Nanobody design against a Coriobacteriia nucleotidyltransferase domain protein

A leucine in a loop just beyond a run of glutamates is the landmark of this site on the target, a nucleotidyltransferase domain-containing protein from Coriobacteriia. All structures and outcomes below come from a structural model, and are plausible predictions that no experiment has checked.

Target sequence: MENTGIKQSVLESIVECARRHGLARVVLFGSRARGSHRPKSDIDLALAGGDQTRFVLDLEEEAPTLLRFDFVNLDGPASPELLARIQTDGKVLYEEAR

Starting nanobody: QVQLVESGGALVQPGGSLRLSCAASGFTFRDRSTRWYRQAPGKEREWVAGMYKGDGRTSYEDSVKGRFTISRDDARNTVYLQMNSLKPEDTAVYYCNVRIGRDYWGQGTQVTVSS

Computed backbone of the complex, before any changes:
Amino acid sequence: MENTGIKQSVLESIVECARRHGLARVVLFGSRARGSHRPKSDIDLALAGGDQTRFVLDLEEEAPTLLRFDFVNLDGPASPELLARIQTDGKVLYEEAR
Amino acid sequence: QVQLVESGGALVQPGGSLRLSCAASGFTFRDRSTRWYRQAPGKEREWVAGMYKGDGRTSYEDSVKGRFTISRDDARNTVYLQMNSLKPEDTAVYYCNVRIGRDYWGQGTQVTVSS
Repeated sequence: MENTGIKQSVLESIVECARRHGLARVVLFGSRARGSHRPKSDIDLALAGGDQTRFVLDLEEEAPTLLRFDFVNLDGPASPELLARIQTDGKVLYEEAR
Repeated sequence: QVQLVESGGALVQPGGSLRLSCAASGFTFRDRSTRWYRQAPGKEREWVAGMYKGDGRTSYEDSVKGRFTISRDDARNTVYLQMNSLKPEDTAVYYCNVRIGRDYWGQGTQVTVSS
């Protein structure tokens, strides 16, 4: 997961939290997925499945970073523009095993 | 009002030990994940250790694993950082932190490890 500016410990926290709350998928999007971020840019995550409410609350408190997260619920209504950006730029961080 | 107060920082020799305390008001540590950060002169604040709400699982930055231990005393609403085998590179101001919508910080406590 190079050129995202996200430390491995933070990526591991995202994955562990996603697994704990039964998420189906977590996708990084936005400037960090494109490699155009600033050092303090938010971490933009698109979420599918699972207990997203618990995931969001826990990750915000637990992650070893001072960066902010921004979340999109892929199971809910989202603009076609946003979905297209996620599909174009997105990098899958976590996907549940089948 | 959320408040955090760190204490216990001191000057110690290499190889020594310290225990830092973080007392809280306005919330209960049992219900919130807590993190310790430190900031050395001329450097950015860096994450040191965390304790997760609920099961109290802990995690540590690689350079402190095996030497530092985070713990919690629910009766005193206090979180601790036990620091063993201290090295000069551990010299920093240590902060406890919670993120409840926004980041809350204490004023910090200075740890100096020097001969």

Numbering is sequential along each chain, with no antibody scheme applied. The landmark, target Leu66, lies against the binder's Tyr37, Trp105 and Arg99. The site runs from an acidic helix (Asp58 to Glu62), which faces CDR1 and CDR2, through the loop (Ala63 to Leu67) to Arg68 on a strand. Target Arg20 flanks it from another helix. Each round mutates the incumbent, the best design so far, and is compared with it.

Round 1. With Arg57Leu/Gly101Val, predicted affinity decreases sharply. In the starting design, Arg57 in CDR2 sits near the like charge of target Arg20, and Gly101 in CDR3 hydrogen-bonds through its backbone to target Arg68. The variant cannot be placed reliably on the target, so any relief of repulsion seems outweighed, though either mutation could be responsible.

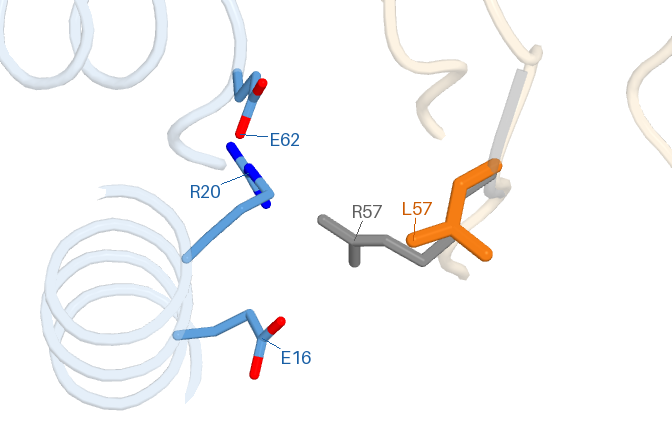
Arg57Leu overlaid on the earlier pose near target Glu16, Arg20 and Glu62, with the old side chain gray, the new one orange and target residues blue. These views use one predicted model apiece and draw its polar contacts as dashes; the text follows the consensus of the predictions, so the two can differ.

Round 2. Thr28Ile/Arg32His, both in CDR1, is predicted to be helpful. Residue 32 trades a salt bridge with target Glu61 for a hydrogen bond and close packing, while residue 28 makes no lasting contact in either form. Elsewhere, binder Arg57 gains a salt bridge to target Glu62, and binder Ser33 stops leaning on that glutamate. The compact histidine may fit Glu61 better, but its effect is not isolated. This variant becomes the incumbent.

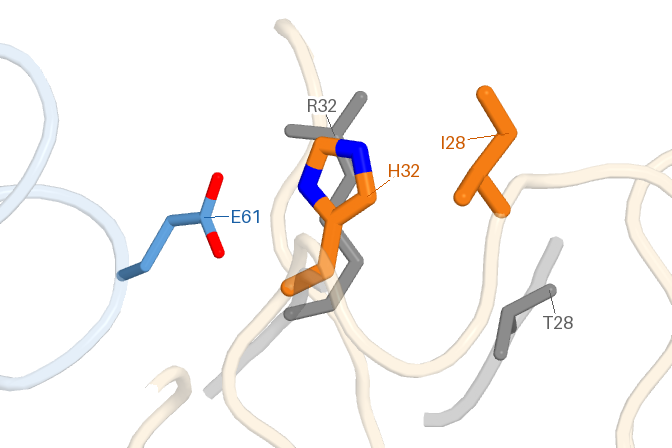
Arg32His and Thr28Ile, shown with target Glu61.

Round 3. Asp31Thr/Asp103Tyr brings a large decrease in predicted affinity. Asp31 in CDR1 only grazes target Glu61, and Asp103 in CDR3 only brushes target Leu66 and Arg68. Such light contacts do not explain why the variant has no dependable pose.

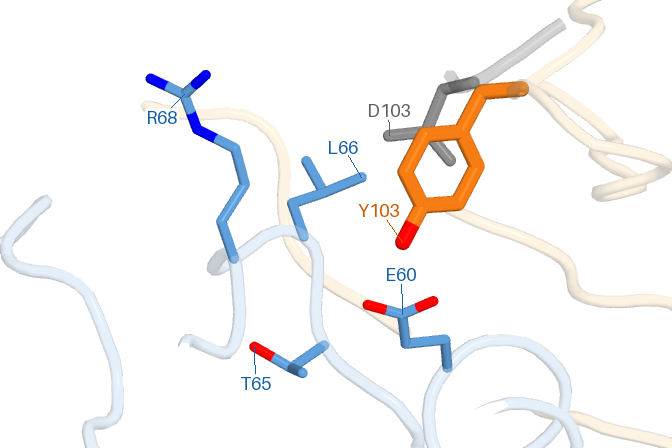
Asp103Tyr near target Glu60, Thr65, Leu66 and Arg68.

Round 4. Predicted affinity decreases with Lys53Pro/Gly101Thr. Lys53 in CDR2 forms salt bridges with target Asp58 and Glu61, whereas proline makes no consistent contact. Binder Arg57 also stops resting against target Arg20, while Thr101 keeps the backbone hydrogen bond to target Arg68. Removing a positive charge beside an acidic helix is a plausible cost, though the threonine may contribute.

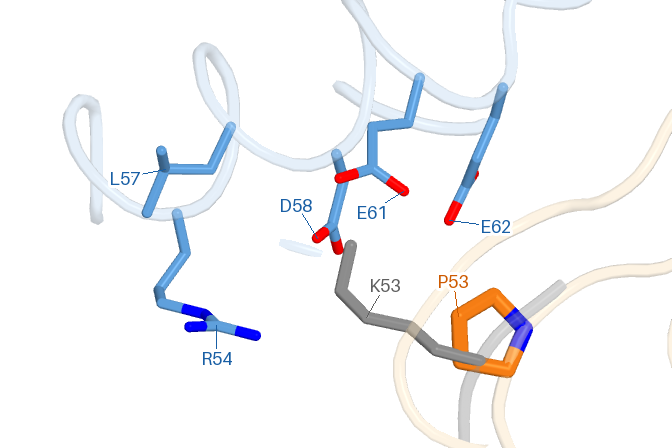
Lys53Pro facing target Asp58, Glu61 and Glu62.

Round 5. Arg35Glu/Tyr52Trp is predicted to be very harmful, and the model settles on no pose. In the incumbent, Arg35 in CDR1 hydrogen-bonds to the backbone of target Ala63 and Thr65. Tyr52 in CDR2 lies against target Glu62 and hydrogen-bonds to its backbone. Glutamate cannot donate arginine's hydrogen bonds and adds negative charge near an acidic patch, while tryptophan may be too bulky.

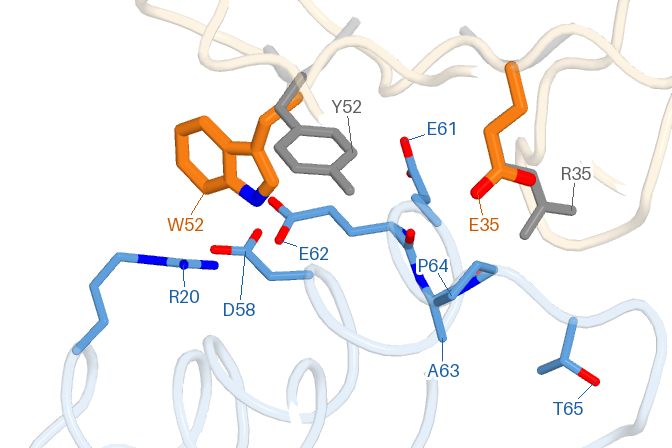
Arg35Glu and Tyr52Trp overlaid on the earlier pose, with target Glu62, Ala63 and Thr65 among the residues drawn.

Round 6. Arg102Leu leaves predicted affinity about the same. This CDR3 residue makes only glancing contact with target Arg68 as either arginine or leucine, which suggests that its charge matters little. The mutation is predicted to be harmless but is not carried forward.

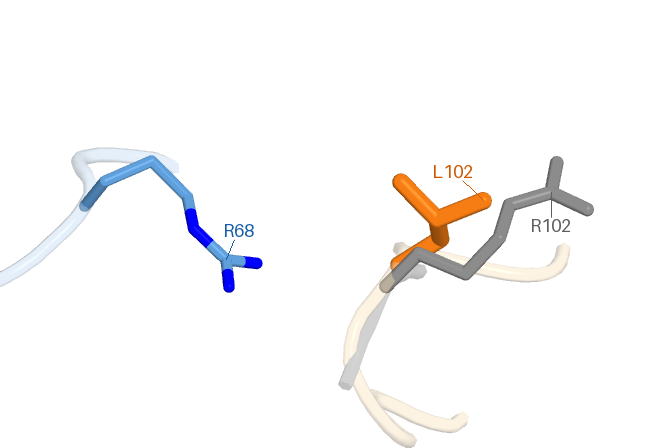
Arg102Leu beside target Arg68.

Round 7. For Tyr52Gln/Gly101Phe, predicted affinity decreases steeply. Gln52 still touches target Glu62 but lacks the hydrogen bond to its backbone, and Phe101 loses hold of target Arg68. Binder Arg57 leaves target Arg20 and Glu62 for a salt bridge with Glu16, and binder Arg99 no longer lies against target Leu66. The pair appears to disturb both ends of the interface.

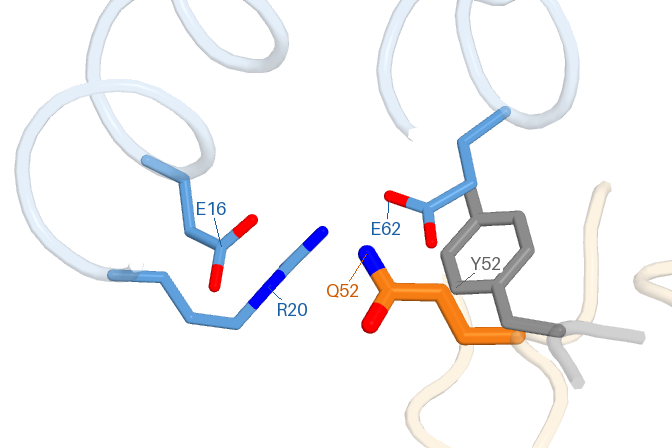
Tyr52Gln with target Glu16, Arg20 and Glu62.

Round 8. Arg57Gln is predicted to be strongly harmful on its own. In the incumbent, Arg57 rests against target Arg20 and forms a salt bridge with target Glu62, but with glutamine there is no credible pose. Arginines can stack despite their like charge, especially beside a carboxylate, and a shorter, neutral side chain probably cannot fill that role. Losing Arg57 may also account for round 1.

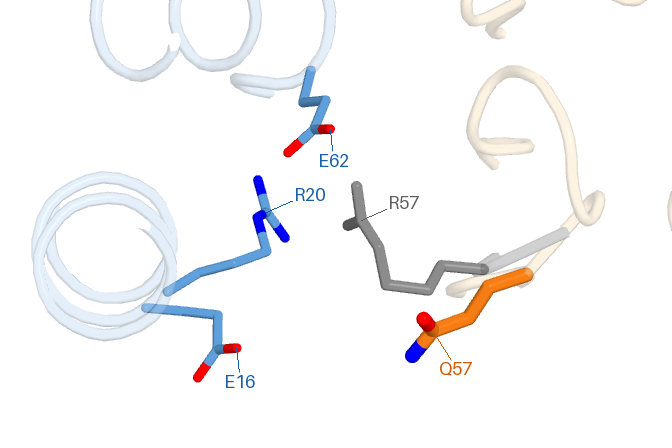
Arg57Gln among target Glu16, Arg20 and Glu62.

Round 9. A large decrease in predicted affinity follows Asp31Ser/Tyr52Asp, and the binder's placement becomes uncertain. Asp31 is marginal to target Glu61, while Tyr52 lies directly against target Glu62. An aspartate there would set one carboxylate beside another, a likely penalty, although a role for residue 31 cannot be excluded.

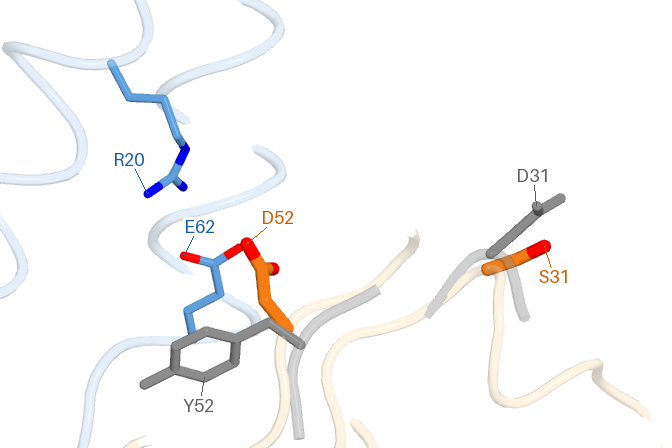
Tyr52Asp and Asp31Ser overlaid on the earlier pose, with target Arg20 and Glu62.

Round 10. Arg35Tyr/Tyr52His is predicted to be severely harmful. No reliable pose remains once Arg35 is taken from the backbone of target Ala63 and Thr65, and Tyr52 from target Glu62. A rigid tyrosine is unlikely to reproduce arginine's spread of hydrogen-bond donors, but as in round 5, the change at 52 confounds the result.

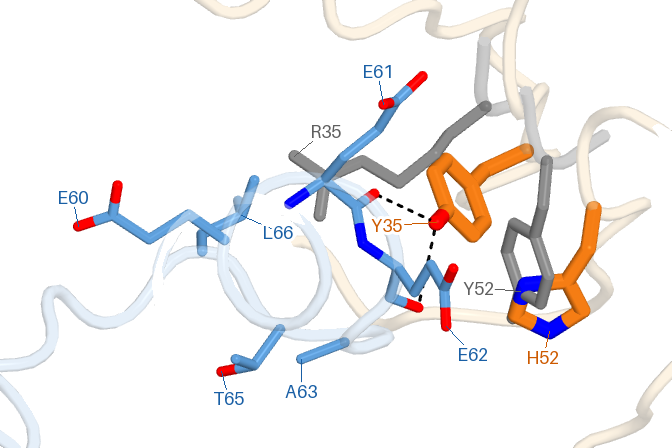
Arg35Tyr and Tyr52His near target Glu62, Ala63 and Thr65.

Round 11. With Gly101Thr/Arg102Thr, predicted affinity decreases. The backbone hydrogen bond from residue 101 to target Arg68 survives and residue 102 stays peripheral, so the contacts offer no explanation. Since position 102 tolerates leucine and Thr101 also features in round 4, the CDR3 turn may prefer glycine's backbone freedom.

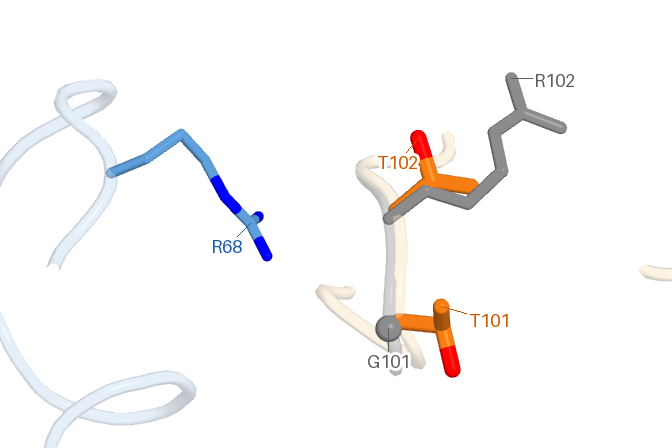
Gly101Thr and Arg102Thr beside target Arg68.

Round 12. Tyr52His/Arg102Thr decreases predicted affinity greatly. His52 still lies against target Glu62 and hydrogen-bonds to it, though no longer to its backbone, and Thr102 only skims target Arg68. These contacts hardly explain so large a loss. The milder result with Thr102 in round 11 points tentatively to the histidine.

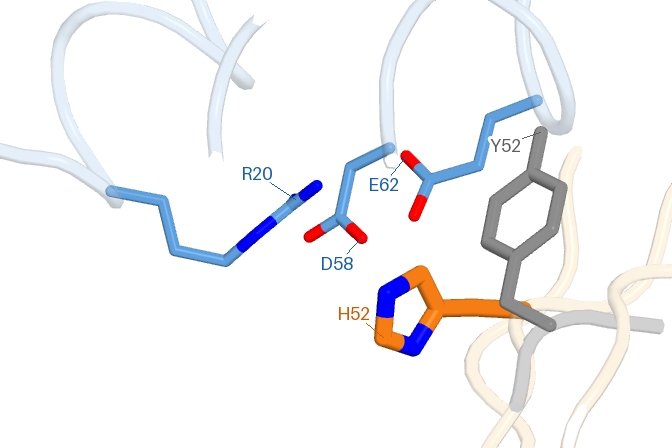
Tyr52His with target Arg20, Asp58 and Glu62.

Round 13. Ser33Tyr/Tyr52Asp is predicted to be highly harmful, and the model cannot position the variant with confidence. Ser33 in CDR1 sits against target Glu61 and hydrogen-bonds to it through the binder's backbone. A tyrosine may crowd that close approach, while Asp52 again would face the negative charge of target Glu62.

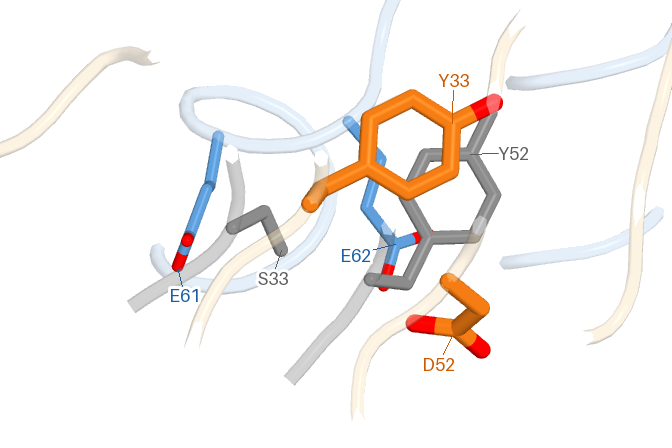
Ser33Tyr and Tyr52Asp with target Glu61 and Glu62.

Round 14. Predicted affinity decreases drastically with Arg57Ala/Gly101Ser, which yields no trustworthy pose. Alanine cannot match Arg57's reach to target Arg20 or its salt bridge with Glu62. Given round 8, that could be enough, whatever serine does to the backbone contact with target Arg68.

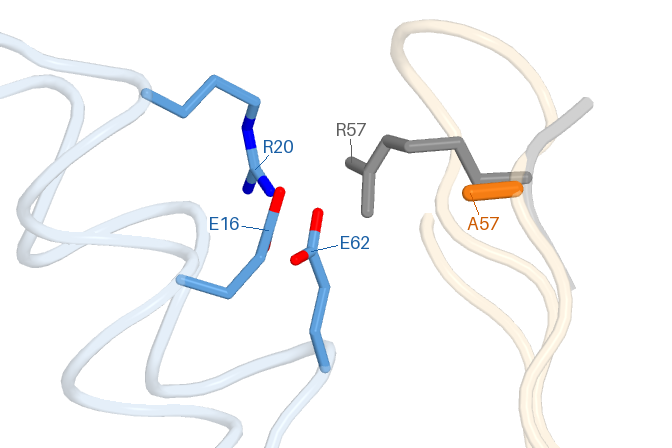
Arg57Ala overlaid on the earlier pose near target Glu16, Arg20 and Glu62.

Round 15. Ser33Ala increases predicted affinity. Alanine keeps both the backbone hydrogen bond and the packing with target Glu61, so the contacts show no reason for the gain. The serine hydroxyl appears dispensable, and a small nonpolar group may sit more comfortably against the glutamate's carbon chain. The variant takes over as the incumbent.

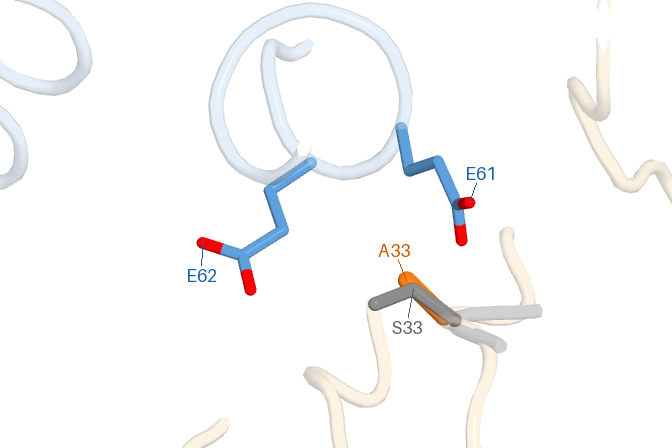
Ser33Ala next to target Glu61 and Glu62.

Round 16. Ala33Pro/Tyr52Leu is predicted to be helpful. Proline has no backbone NH, and the hydrogen bond to target Glu61 goes, but its ring nestles against both Glu61 and Glu62. Leu52 keeps the packing that tyrosine had with Glu62, and binder Lys53 gains a backbone hydrogen bond to that same target residue. Compact nonpolar side chains seem to suit the glutamates' carbon chains, though the credit belongs to the pair. Both mutations enter the incumbent.

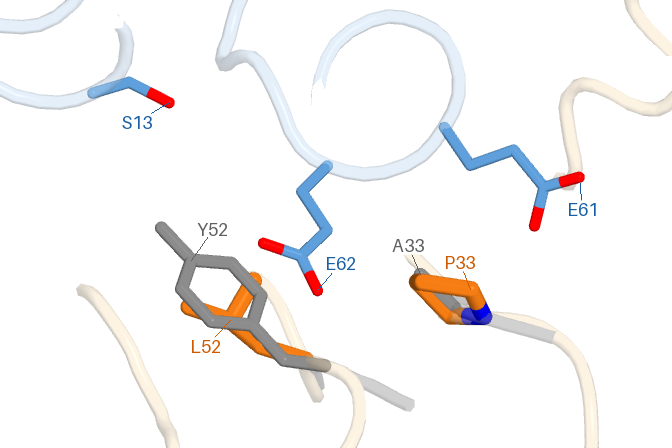
Ala33Pro and Tyr52Leu with target Ser13, Glu61 and Glu62.

Round 17. Lys53Asn/Arg57Phe causes a large decrease in predicted affinity, leaving the pose undetermined. In the incumbent, Lys53 lies along target Asp58 and forms a salt bridge with it, while Arg57 spans target Arg20 and Glu62. Neither replacement is charged, so CDR2 probably loses much of its attraction to the acidic helix.

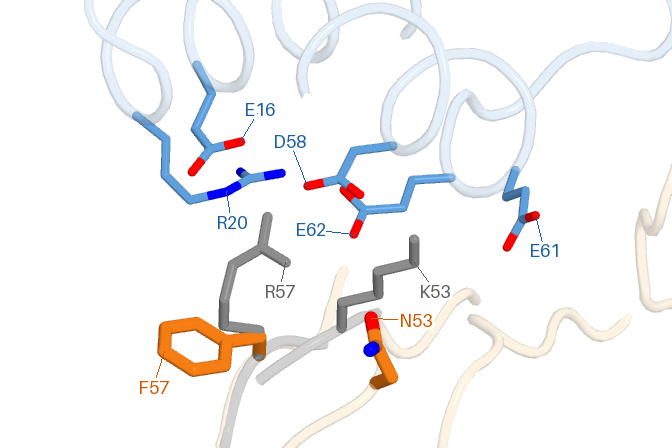
Arg57Phe and Lys53Asn overlaid on the earlier pose, with target Arg20, Asp58 and Glu62 among the residues drawn.

Round 18. Pro33Arg/Arg35Tyr is predicted to be very harmful, and no convincing pose emerges. Arginine would complement the charge of target Glu61 and Glu62 but may be too large for proline's place. Tyrosine again removes Arg35's hydrogen bonds to the backbone of target Ala63 and Thr65. Either change could be the cause.

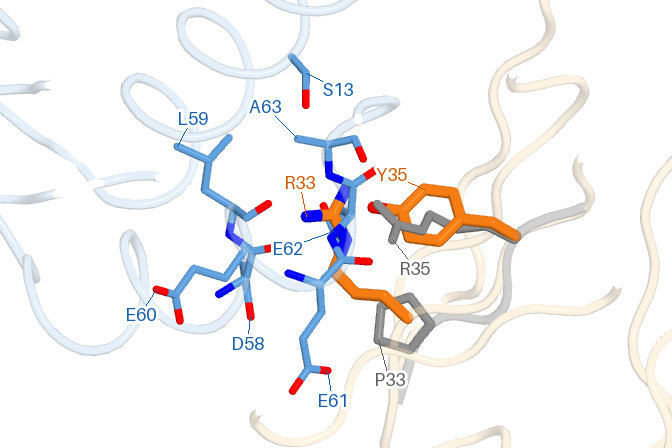
Arg35Tyr and Pro33Arg overlaid on the earlier pose along target Asp58 to Ala63.

The best design overall is that of round 16, which differs from the start by Thr28Ile/Arg32His/Ser33Pro/Tyr52Leu. Its predicted affinity is far higher than the starting design's, and its interface is modelled with confidence.

Final sequence: QVQLVESGGALVQPGGSLRLSCAASGFIFRDHPTRWYRQAPGKEREWVAGMLKGDGRTSYEDSVKGRFTISRDDARNTVYLQMNSLKPEDTAVYYCNVRIGRDYWGQGTQVTVSS

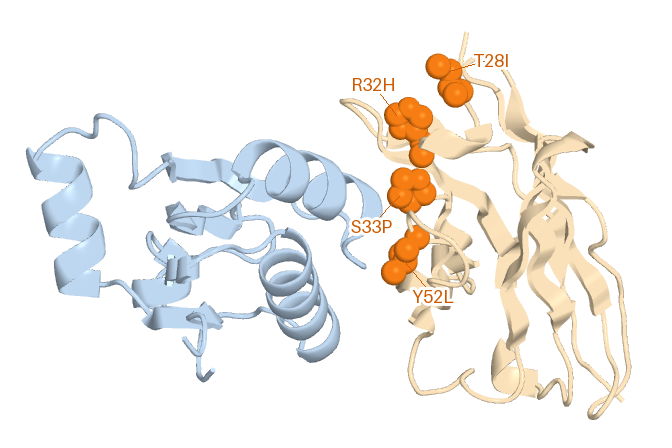
The whole final complex, with the target pale blue, the binder pale orange and the side chains that differ from the start as orange spheres.

Along the target's acidic helix, the predictions favor long, positive side chains together with compact packing. Binder Lys53 pairs with target Asp58, and binder Arg57 pairs with target Glu62 while resting against Arg20. Against target Glu61 and Glu62, the favored binder residues are a hydrogen-bonding histidine at 32, a small nonpolar residue at 33 and leucine at 52, the last tested only alongside Pro33.

The target's loop is held through backbone hydrogen bonds from binder Arg35, Tyr37 and Arg99. Binder Trp47 covers target Pro64, and binder Tyr37, Arg99 and Trp105 surround target Leu66. Of these binder residues only Arg35 is varied, so the case for the others rests on their modelled contacts.

The predictions argue most directly against removing binder Arg57, even though it sits beside a like charge. On the weaker evidence of paired mutations, they also disfavor replacing the binder's Arg35, Lys53, Gly101 or Asp31, adding bulk at 33, and placing an acidic residue, glutamine, histidine or tryptophan at 52.